User: The target is 4a-hydroxytetrahydrobiopterin dehydratase from Myxococcota: MAKKVDDDAIAAFLKGAEDWSREGDSIVRDFKAASDRDAVRAIGRIADLAIGANHHPELTWVYDSLHIVLSTHDVGGLTKKDLHLAGCIDDVLADTPSA
The starting nanobody is: QVQLVESGGGLVQAGGSLRLSCAASGRTISTYDMGWFRQAPGKERDIVAAIDLIGDDTYYADSVKGRFTISRDNAKNTVYLQMNSLKPEDTAVYYCNAQREDPGFTEYVESWGQGTQVTVSS

Backbone model:
Amino acid sequence: MAKKVDDDAIAAFLKGAEDWSREGDSIVRDFKAASDRDAVRAIGRIADLAIGANHHPELTWVYDSLHIVLSTHDVGGLTKKDLHLAGCIDDVLADTPSA
Amino acid sequence: QVQLVESGGGLVQAGGSLRLSCAASGRTISTYDMGWFRQAPGKERDIVAAIDLIGDDTYYADSVKGRFTISRDNAKNTVYLQMNSLKPEDTAVYYCNAQREDPGFTEYVESWGQGTQVTVSS
Repeated sequence: MAKKVDDDAIAAFLKGAEDWSREGDSIVRDFKAASDRDAVRAIGRIADLAIGANHHPELTWVYDSLHIVLSTHDVGGLTKKDLHLAGCIDDVLADTPSA
Repeated sequence: QVQLVESGGGLVQAGGSLRLSCAASGRTISTYDMGWFRQAPGKERDIVAAIDLIGDDTYYADSVKGRFTISRDNAKNTVYLQMNSLKPEDTAVYYCNAQREDPGFTEYVESWGQGTQVTVSS
């Protein structure tokens, strides 16, 4: 059963996760790749993570830029699944050429 | 890949206290579950304590409950083990551990520190 993470725990998480910020019931990250080709490659890798986790971010892609949103709709907020997936996404983006 | 470096070990008399630190670099620990393990000569490496990525779920081995406290400070990228009322049986090399499932790649991401020696004398 997915458990909603409370606000204080999310704040503590974000103190160490500088690339993510909270927006309402979600955490969000923006990323600018070195090229549109690099952005597309990152999308593919993030999609593989999402499929494997059975937990899907919202992804917006414009040219070389990605906007990534994580939330758990079932609980109207964030779960540990969102936070773990954020870490996996960070690893993908760390290996992606950036502007 | 997160790199972990333990410190704070040493020689202490029974009944004393030590605080171990595990400094992480390369990646933030905010997305990792963290743990402390120990290994005495001739024995297997055993879990001592664990704390999840948000700090709301902790585990302690029965032999250390009430004496040891694990904590994390994501802002400093560091995990601690406060060890009170130390006993000679606590003598071991203590290792910091970071874990996270990577379900997209079906890999278990795990990192270990080099260890720090704790010696408790009578």
Where does it sit?

Expert: On a mostly helical surface. CDR1 lies against target Phe13, Gly16 and Gly87, CDR2 meets Lys80, Leu83 and His84, and CDR3 reaches Leu49 and Ala53. Binder Arg27 and Arg100 form salt bridges with target Asp91, while binder Asp52 and Asp56 pair with target Lys80. All structures and binding outcomes here are computed, and none has been measured.

User: Binder Thr31 rests against target Phe13 and Gly87. What is the net effect of T31E?

Expert: A large predicted loss in binding, with no reliable placement of the nanobody. A long, charged glutamate probably fits poorly so close to the helix, especially near target Asp90 and Asp91.

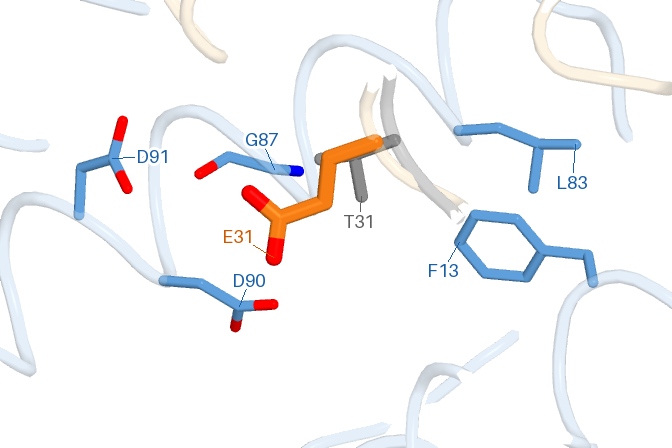
T31E is overlaid on the earlier pose near target Phe13, Gly87 and Asp90, with the old side chain gray, the new one orange and target residues blue. Here and below, any dashes link polar atoms that lie close in one sampled model; the text follows the consensus of the predictions, so the two can differ.

User: Binder Arg27 touches target Asp90 and pairs with Asp91, while binder Asp57 grazes Lys80. Would dropping R27L/D57E mean missing a better binder?

Expert: No, drop it; predicted binding declines. Glu57 gains a salt bridge to target Lys80, but Leu27 makes no lasting contact, and binder Thr28 loses its hydrogen bond to target Gly16. Removing a positive charge beside an acidic patch may outweigh the new pairing.

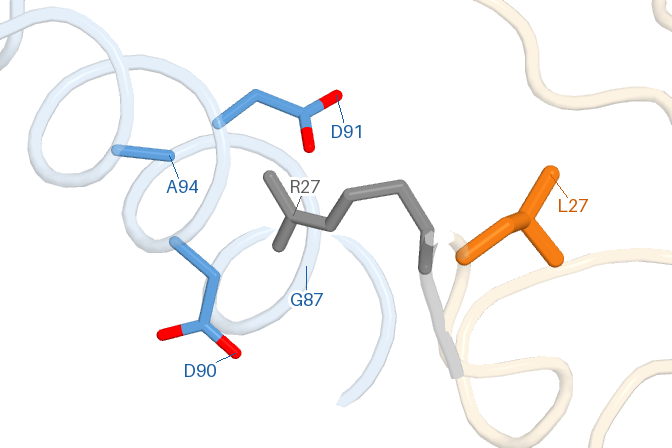
R27L is shown beside target Asp90, Asp91 and Ala94.

User: Binder Thr31 contacts target Phe13 and Gly87, and Gln99 in CDR3 has no regular partner. Is T31S/Q99R predicted to bind more strongly?

Expert: Yes, it appears to, and it becomes the current lead. Ser31 lightly brushes target Phe13, Leu83, His84 and Gly87, Arg99 stays unengaged, and binder Pro103 gains contact with target Gly52. The smaller serine may ease a tight fit, or arginine may act indirectly; their contributions are not separated.

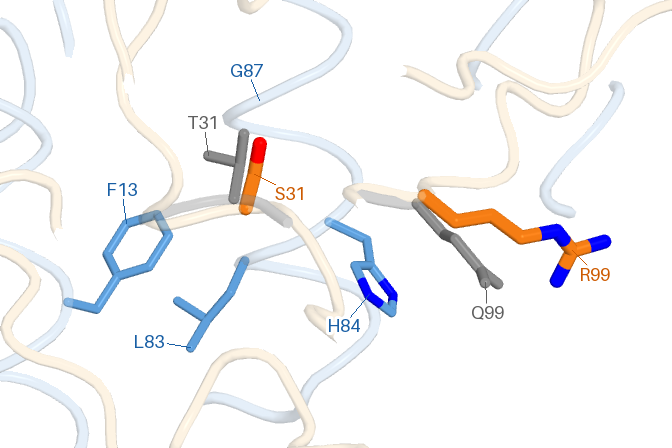
T31S/Q99R is shown with target Phe13, Leu83, His84 and Gly87.

User: Binder Thr28 hydrogen-bonds to the backbone of target Gly16. Binder Arg100 does likewise with Gly87, touches Cys88 and pairs with Asp91. Should I prioritize T28G/R100P?

Expert: No, predicted binding falls sharply, and no convincing complex emerges. Both substitutions remove hydrogen-bonding side chains, and proline may also distort CDR3, so either could be responsible.

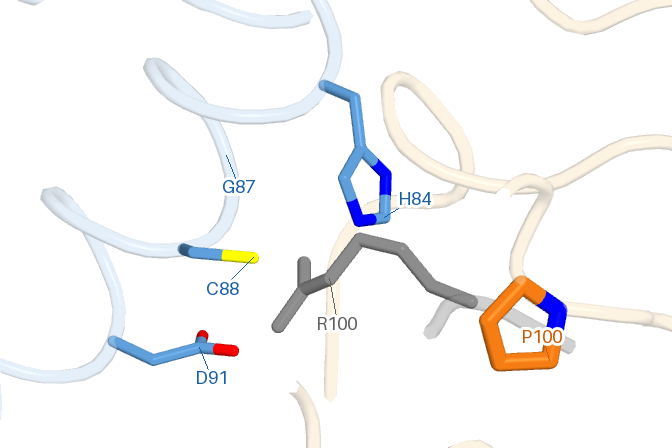
R100P is shown beside target His84, Gly87, Cys88 and Asp91.

User: Binder Ser31 skims the surface around target Gly87, and binder Gly104 just reaches target Gly52. Would S31D/G104R bind more weakly or more strongly than the current lead?

Expert: Much more weakly, by prediction, with no dependable binding position. Aspartate may share glutamate's difficulty at position 31, though a bulky arginine replacing a flexible glycine could also upset CDR3.

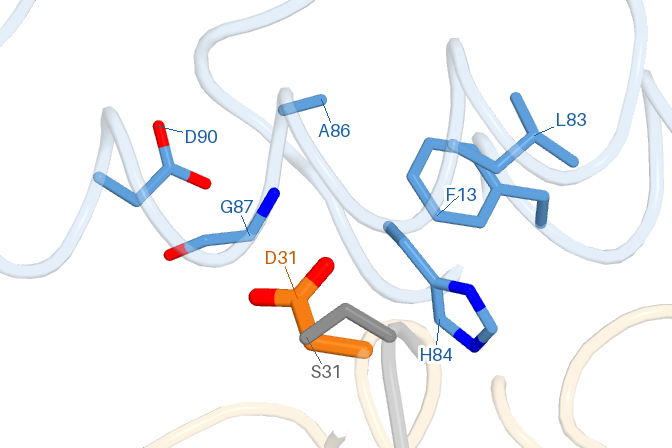
S31D is overlaid on the earlier pose near target Phe13, Gly87 and Asp90.

User: Binder Leu53 in CDR2 nestles against target Lys80, Leu83 and His84. Does L53E help or hurt?

Expert: It hurts predicted binding badly, leaving the docking uncertain. Despite the nearby lysine, this spot seems to need nonpolar packing, and burying a carboxylate costs it favorable contact with water.

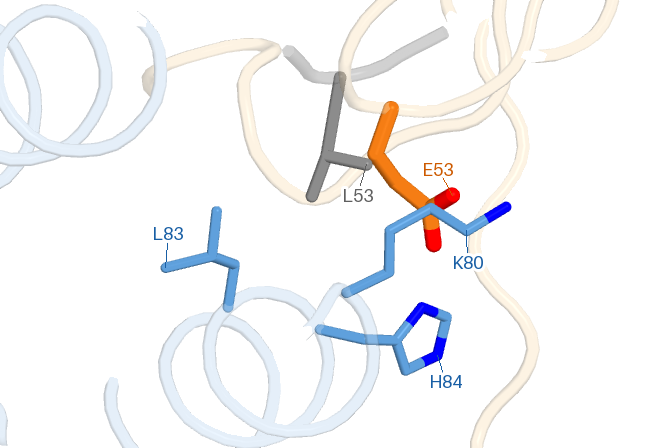
L53E is shown with target Lys80, Leu83 and His84.

User: What is the net effect of L53S, which puts serine in place of that same leucine?

Expert: A large loss in computed binding, again without a trustworthy pose. Serine is uncharged, so charge alone cannot explain both results. The likely common cause is losing leucine's hydrophobic bulk.

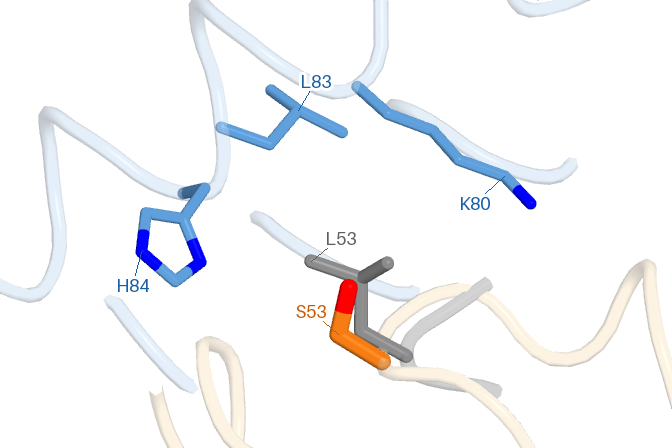
L53S is shown with target Lys80, Leu83 and His84.

User: Binder Asp57 has no consistent target contact in the current lead. If I skip D57E alone, do I miss a better binder?

Expert: No, it is predicted to bind about the same. Glu57 reaches target Lys80, but that lysine already has acidic partners, so another salt bridge may add little. This points to R27L as the likelier cause of the R27L/D57E loss.

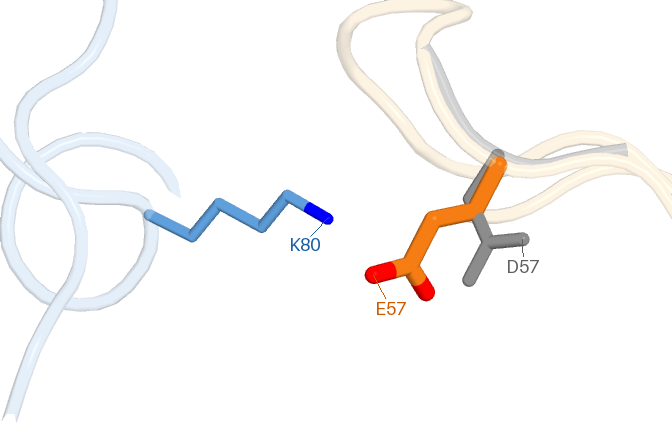
D57E is shown beside target Lys80.

User: Binder Asp52 pairs with target Lys80, and binder Gly104 grazes target Gly52. Is D52A/G104N predicted to bind more strongly?

Expert: No, it appears weaker. Ala52 only brushes target Lys80, and Asn104 hardly reaches target Asp48 and Leu49. Binder Asp56 also loses its salt bridge, and binder Ile54 leaves target Ala9. Disrupted charge pairing around the lysine is a plausible cause, though G104N may contribute.

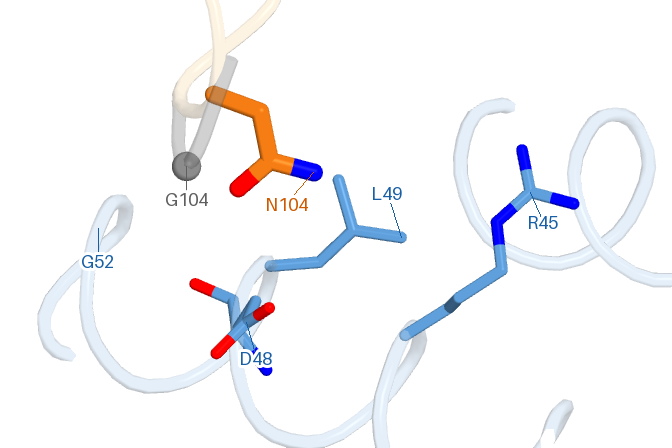
G104N is shown near target Arg45, Asp48, Leu49 and Gly52.

User: Binder Arg27 forms a salt bridge with target Asp91. Should R27Y be a priority?

Expert: No, expected binding falls. Tyr27 finds no stable partner, and binder Ile54 loses contact with target Ala9, although binder Ser30 gains a hydrogen bond to the backbone of target Gly16. Neither leucine nor tyrosine keeps contact here, suggesting that arginine's charge and reach matter.

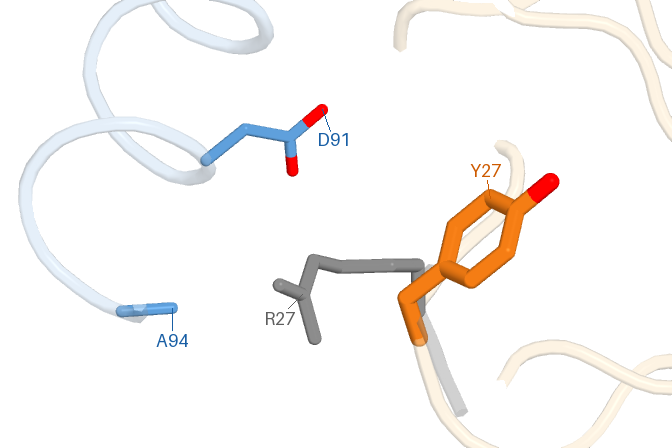
R27Y is shown beside target Asp91 and Ala94.

User: Binder Ser30 in CDR1 touches target Phe13 and hydrogen-bonds to its backbone. Would S30I bind more weakly or more strongly?

Expert: More strongly, the prediction says, making it the current lead. Ile30 covers target Phe13, Gly16 and Ala17, while binder Ser31 settles against target His84 and Gly87, and binder Arg27 against Asp91. Hydrogen bonds from binder positions 28, 30 and 74 disappear, so the added nonpolar packing apparently more than repays them.

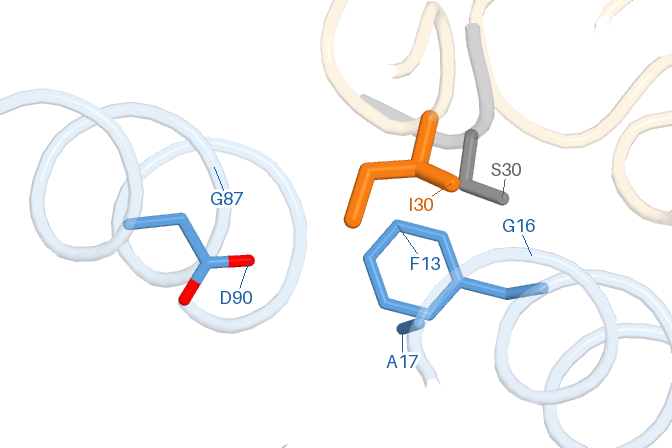
S30I is shown with target Phe13, Gly16 and Ala17.

User: Binder Ser31 now sits against target His84 and Gly87, and binder Pro103 against target Leu49, Gly52 and Ala53. What is the net effect of S31Q/P103W?

Expert: A large predicted loss, with no credible bound arrangement. Both substitutions enlarge residues already close to the target, so crowding at either could explain it.

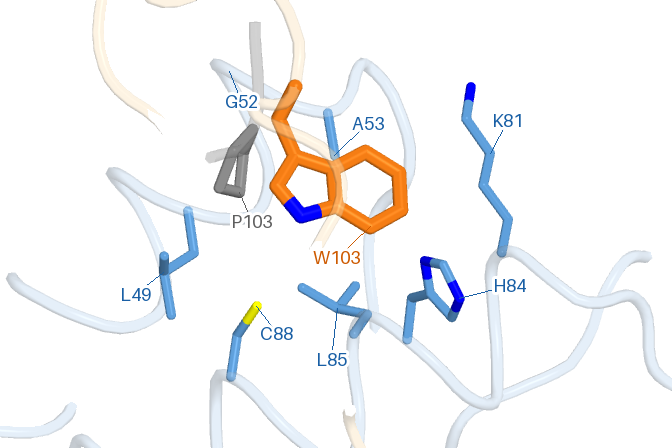
P103W is shown near target Leu49, Gly52, Ala53 and His84.

User: Binder Leu53 still contacts target Lys80, Leu83 and His84. I'm tempted to drop L53F. Would I miss a better binder?

Expert: No, modelled binding is about the same, so the current lead stays. Phe53 keeps those contacts and adds target Phe13, while Ala75 in the binder's framework loses target Lys15. An aromatic ring seems to meet the same hydrophobic need as leucine.

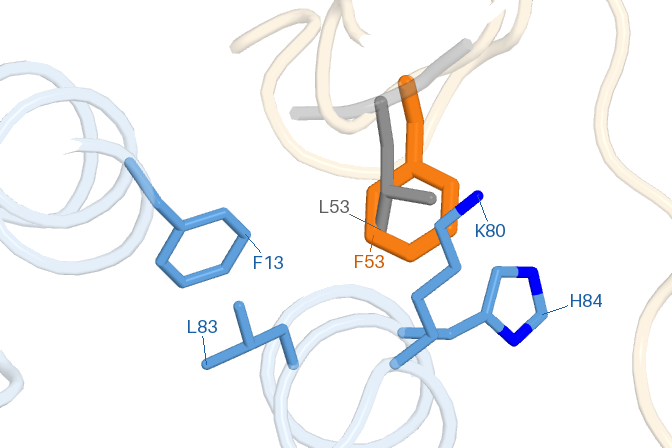
L53F is shown with target Phe13, Lys80, Leu83 and His84.

User: L53M/G104W replaces that leucine along with binder Gly104, which skims target Gly52 and Ala53. Is this variant predicted to bind more strongly?

Expert: No, it appears weaker. Met53 touches target Phe13, Leu83 and His84 but not Lys80, and Trp104 lies against target Asp48 and Leu49. Binder Pro103 gains target Cys88, while binder Ser31 loses His84. The loops may shift unfavorably, but the contacts do not show which substitution is responsible.

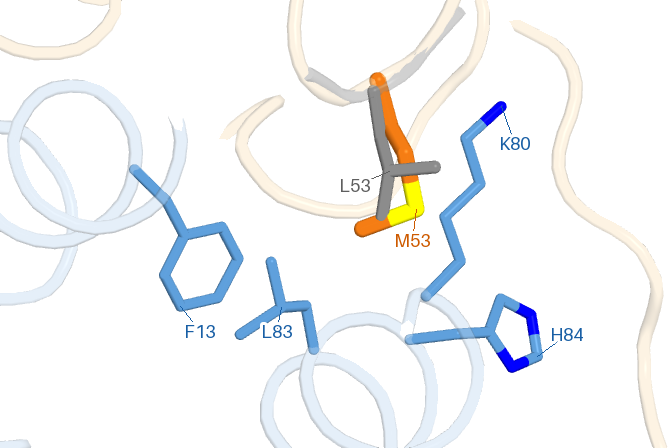
L53M is shown with target Phe13, Lys80, Leu83 and His84.

User: Binder Glu101 in CDR3 makes a backbone hydrogen bond to target His84, which binder Leu53 also touches. Should I prioritize L53F/E101Y?

Expert: Yes, predicted binding rises, and this becomes the current lead. Phe53 again adds target Phe13 to leucine's contacts, and Tyr101 keeps the backbone bond. Because L53F alone is neutral, E101Y seems to supply the gain, by itself or together with Phe53. No new tyrosine contact explains it, though shedding a negative charge near a partly acidic surface might help.

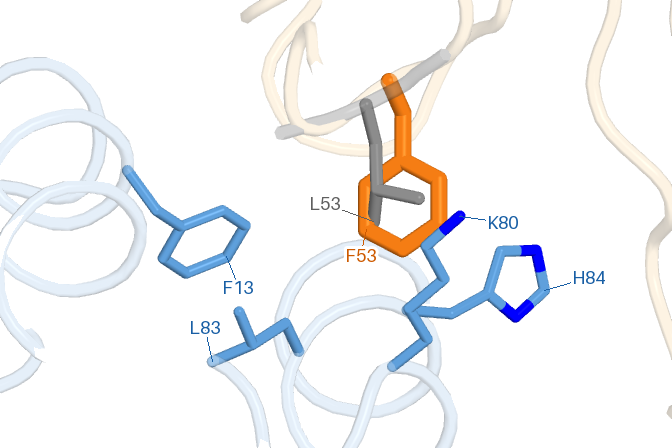
L53F is shown beside target Phe13, Lys80, Leu83 and His84.

User: Neither binder Asp33 nor Arg99 keeps contact with the target. Would D33A/R99E bind more weakly or more strongly?

Expert: More weakly, according to the prediction. Neither new residue engages the target, yet binder Tyr101 loses its bond to target His84, and binder Pro103 leaves Leu49. Binder Tyr32, Ile54 and Phe105 gain contacts with target Asp91, Phe13 and Arg45, respectively. The effect looks indirect, perhaps through loop shape or overall charge.

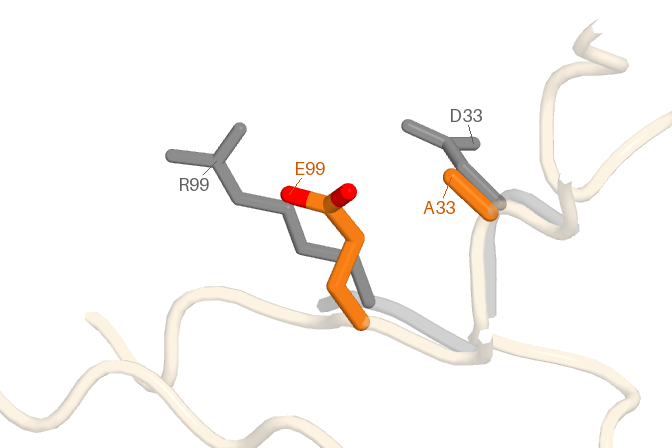
D33A/R99E is shown with no target residue close enough to draw.

User: Binder Thr28 grazes target Gly16, and binder Ile30 covers Phe13, Gly16, Ala17 and Gly87. Does T28S/I30V help or hurt?

Expert: Neither, as modelled, so the current lead stays. Val30 keeps only target Phe13 and Gly16, and some packing is lost at binder Ser31, Phe53 and Ala75. New hydrogen bonds from binder Ser28 and Asn74 to the target backbone at Gly16 and Ala12 may compensate.

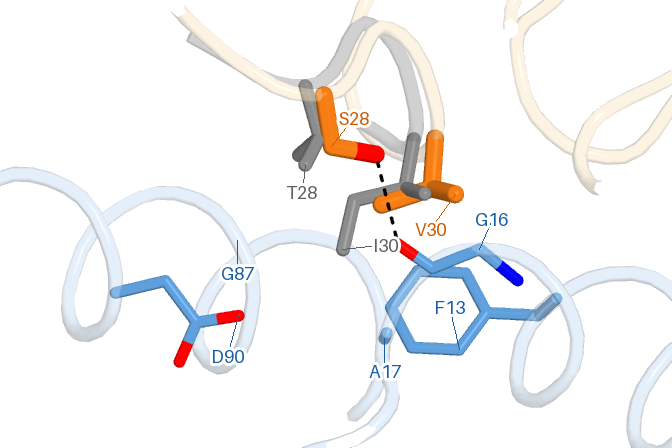
T28S/I30V is shown with target Phe13, Gly16, Ala17 and Gly87.

User: I30S/S31T changes that same isoleucine and binder Ser31, which rests on target His84 and Gly87. What is the net effect?

Expert: A large loss in predicted binding. Ser30 touches target Phe13 and Gly16 and, like binder Thr28, hydrogen-bonds to the Gly16 backbone. Thr31 contacts target Phe13 and Gly87, while binder Phe53 loses Phe13. Restoring these starting residues probably sacrifices hydrophobic coverage, and threonine's extra methyl group may get in the way of Phe53.

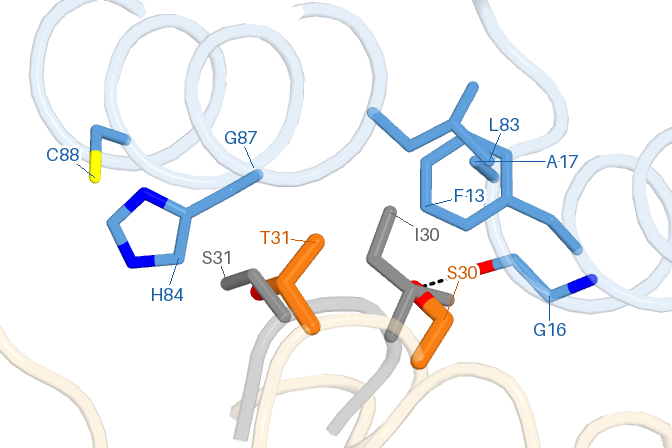
I30S/S31T is shown with target Phe13, Gly16, His84 and Gly87.

User: Which design is best overall?

Expert: The one carrying S30I/T31S/L53F/Q99R/E101Y, which has a confidently modelled interface and is predicted to bind far better than the start.
Its sequence is: QVQLVESGGGLVQAGGSLRLSCAASGRTIISYDMGWFRQAPGKERDIVAAIDFIGDDTYYADSVKGRFTISRDNAKNTVYLQMNSLKPEDTAVYYCNARRYDPGFTEYVESWGQGTQVTVSS

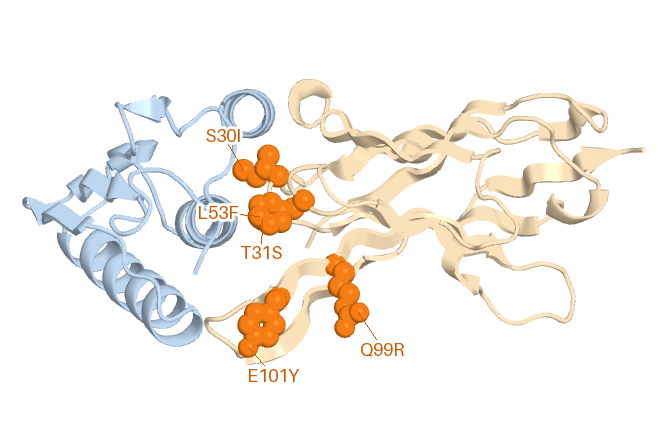
The final complex is shown with the target pale blue, the binder pale orange and the side chains that differ from the start as orange spheres.

User: What does this target want from a binder?

Expert: The predictions favor a close-fitting nonpolar center flanked by complementary charges. In the center, binder position 30 suits a branched hydrophobic residue over target Phe13 and Gly16: isoleucine, or valine alongside T28S. Position 31 suits a small serine against target His84 and Gly87, and position 53 suits leucine or phenylalanine against target Lys80, Leu83 and His84.

On the flanks, they favor keeping binder Arg27 and Arg100 for target Asp91, with Arg27 also reaching Asp95, and binder Asp52 and Asp56 for target Lys80. In CDR3, the best design keeps compact Pro103 and Gly104 by the target helix bearing Leu49 and Ala53, and carries Tyr101 and Arg99, whose side-chain roles remain unexplained.

They argue against acidic or long side chains at binder position 31, polar ones at 53, and removing the flanking salt bridges. Enlarging positions 103 or 104 also looks risky, though that evidence comes only from paired substitutions. An extra salt bridge or hydrogen bond does not by itself promise better predicted binding.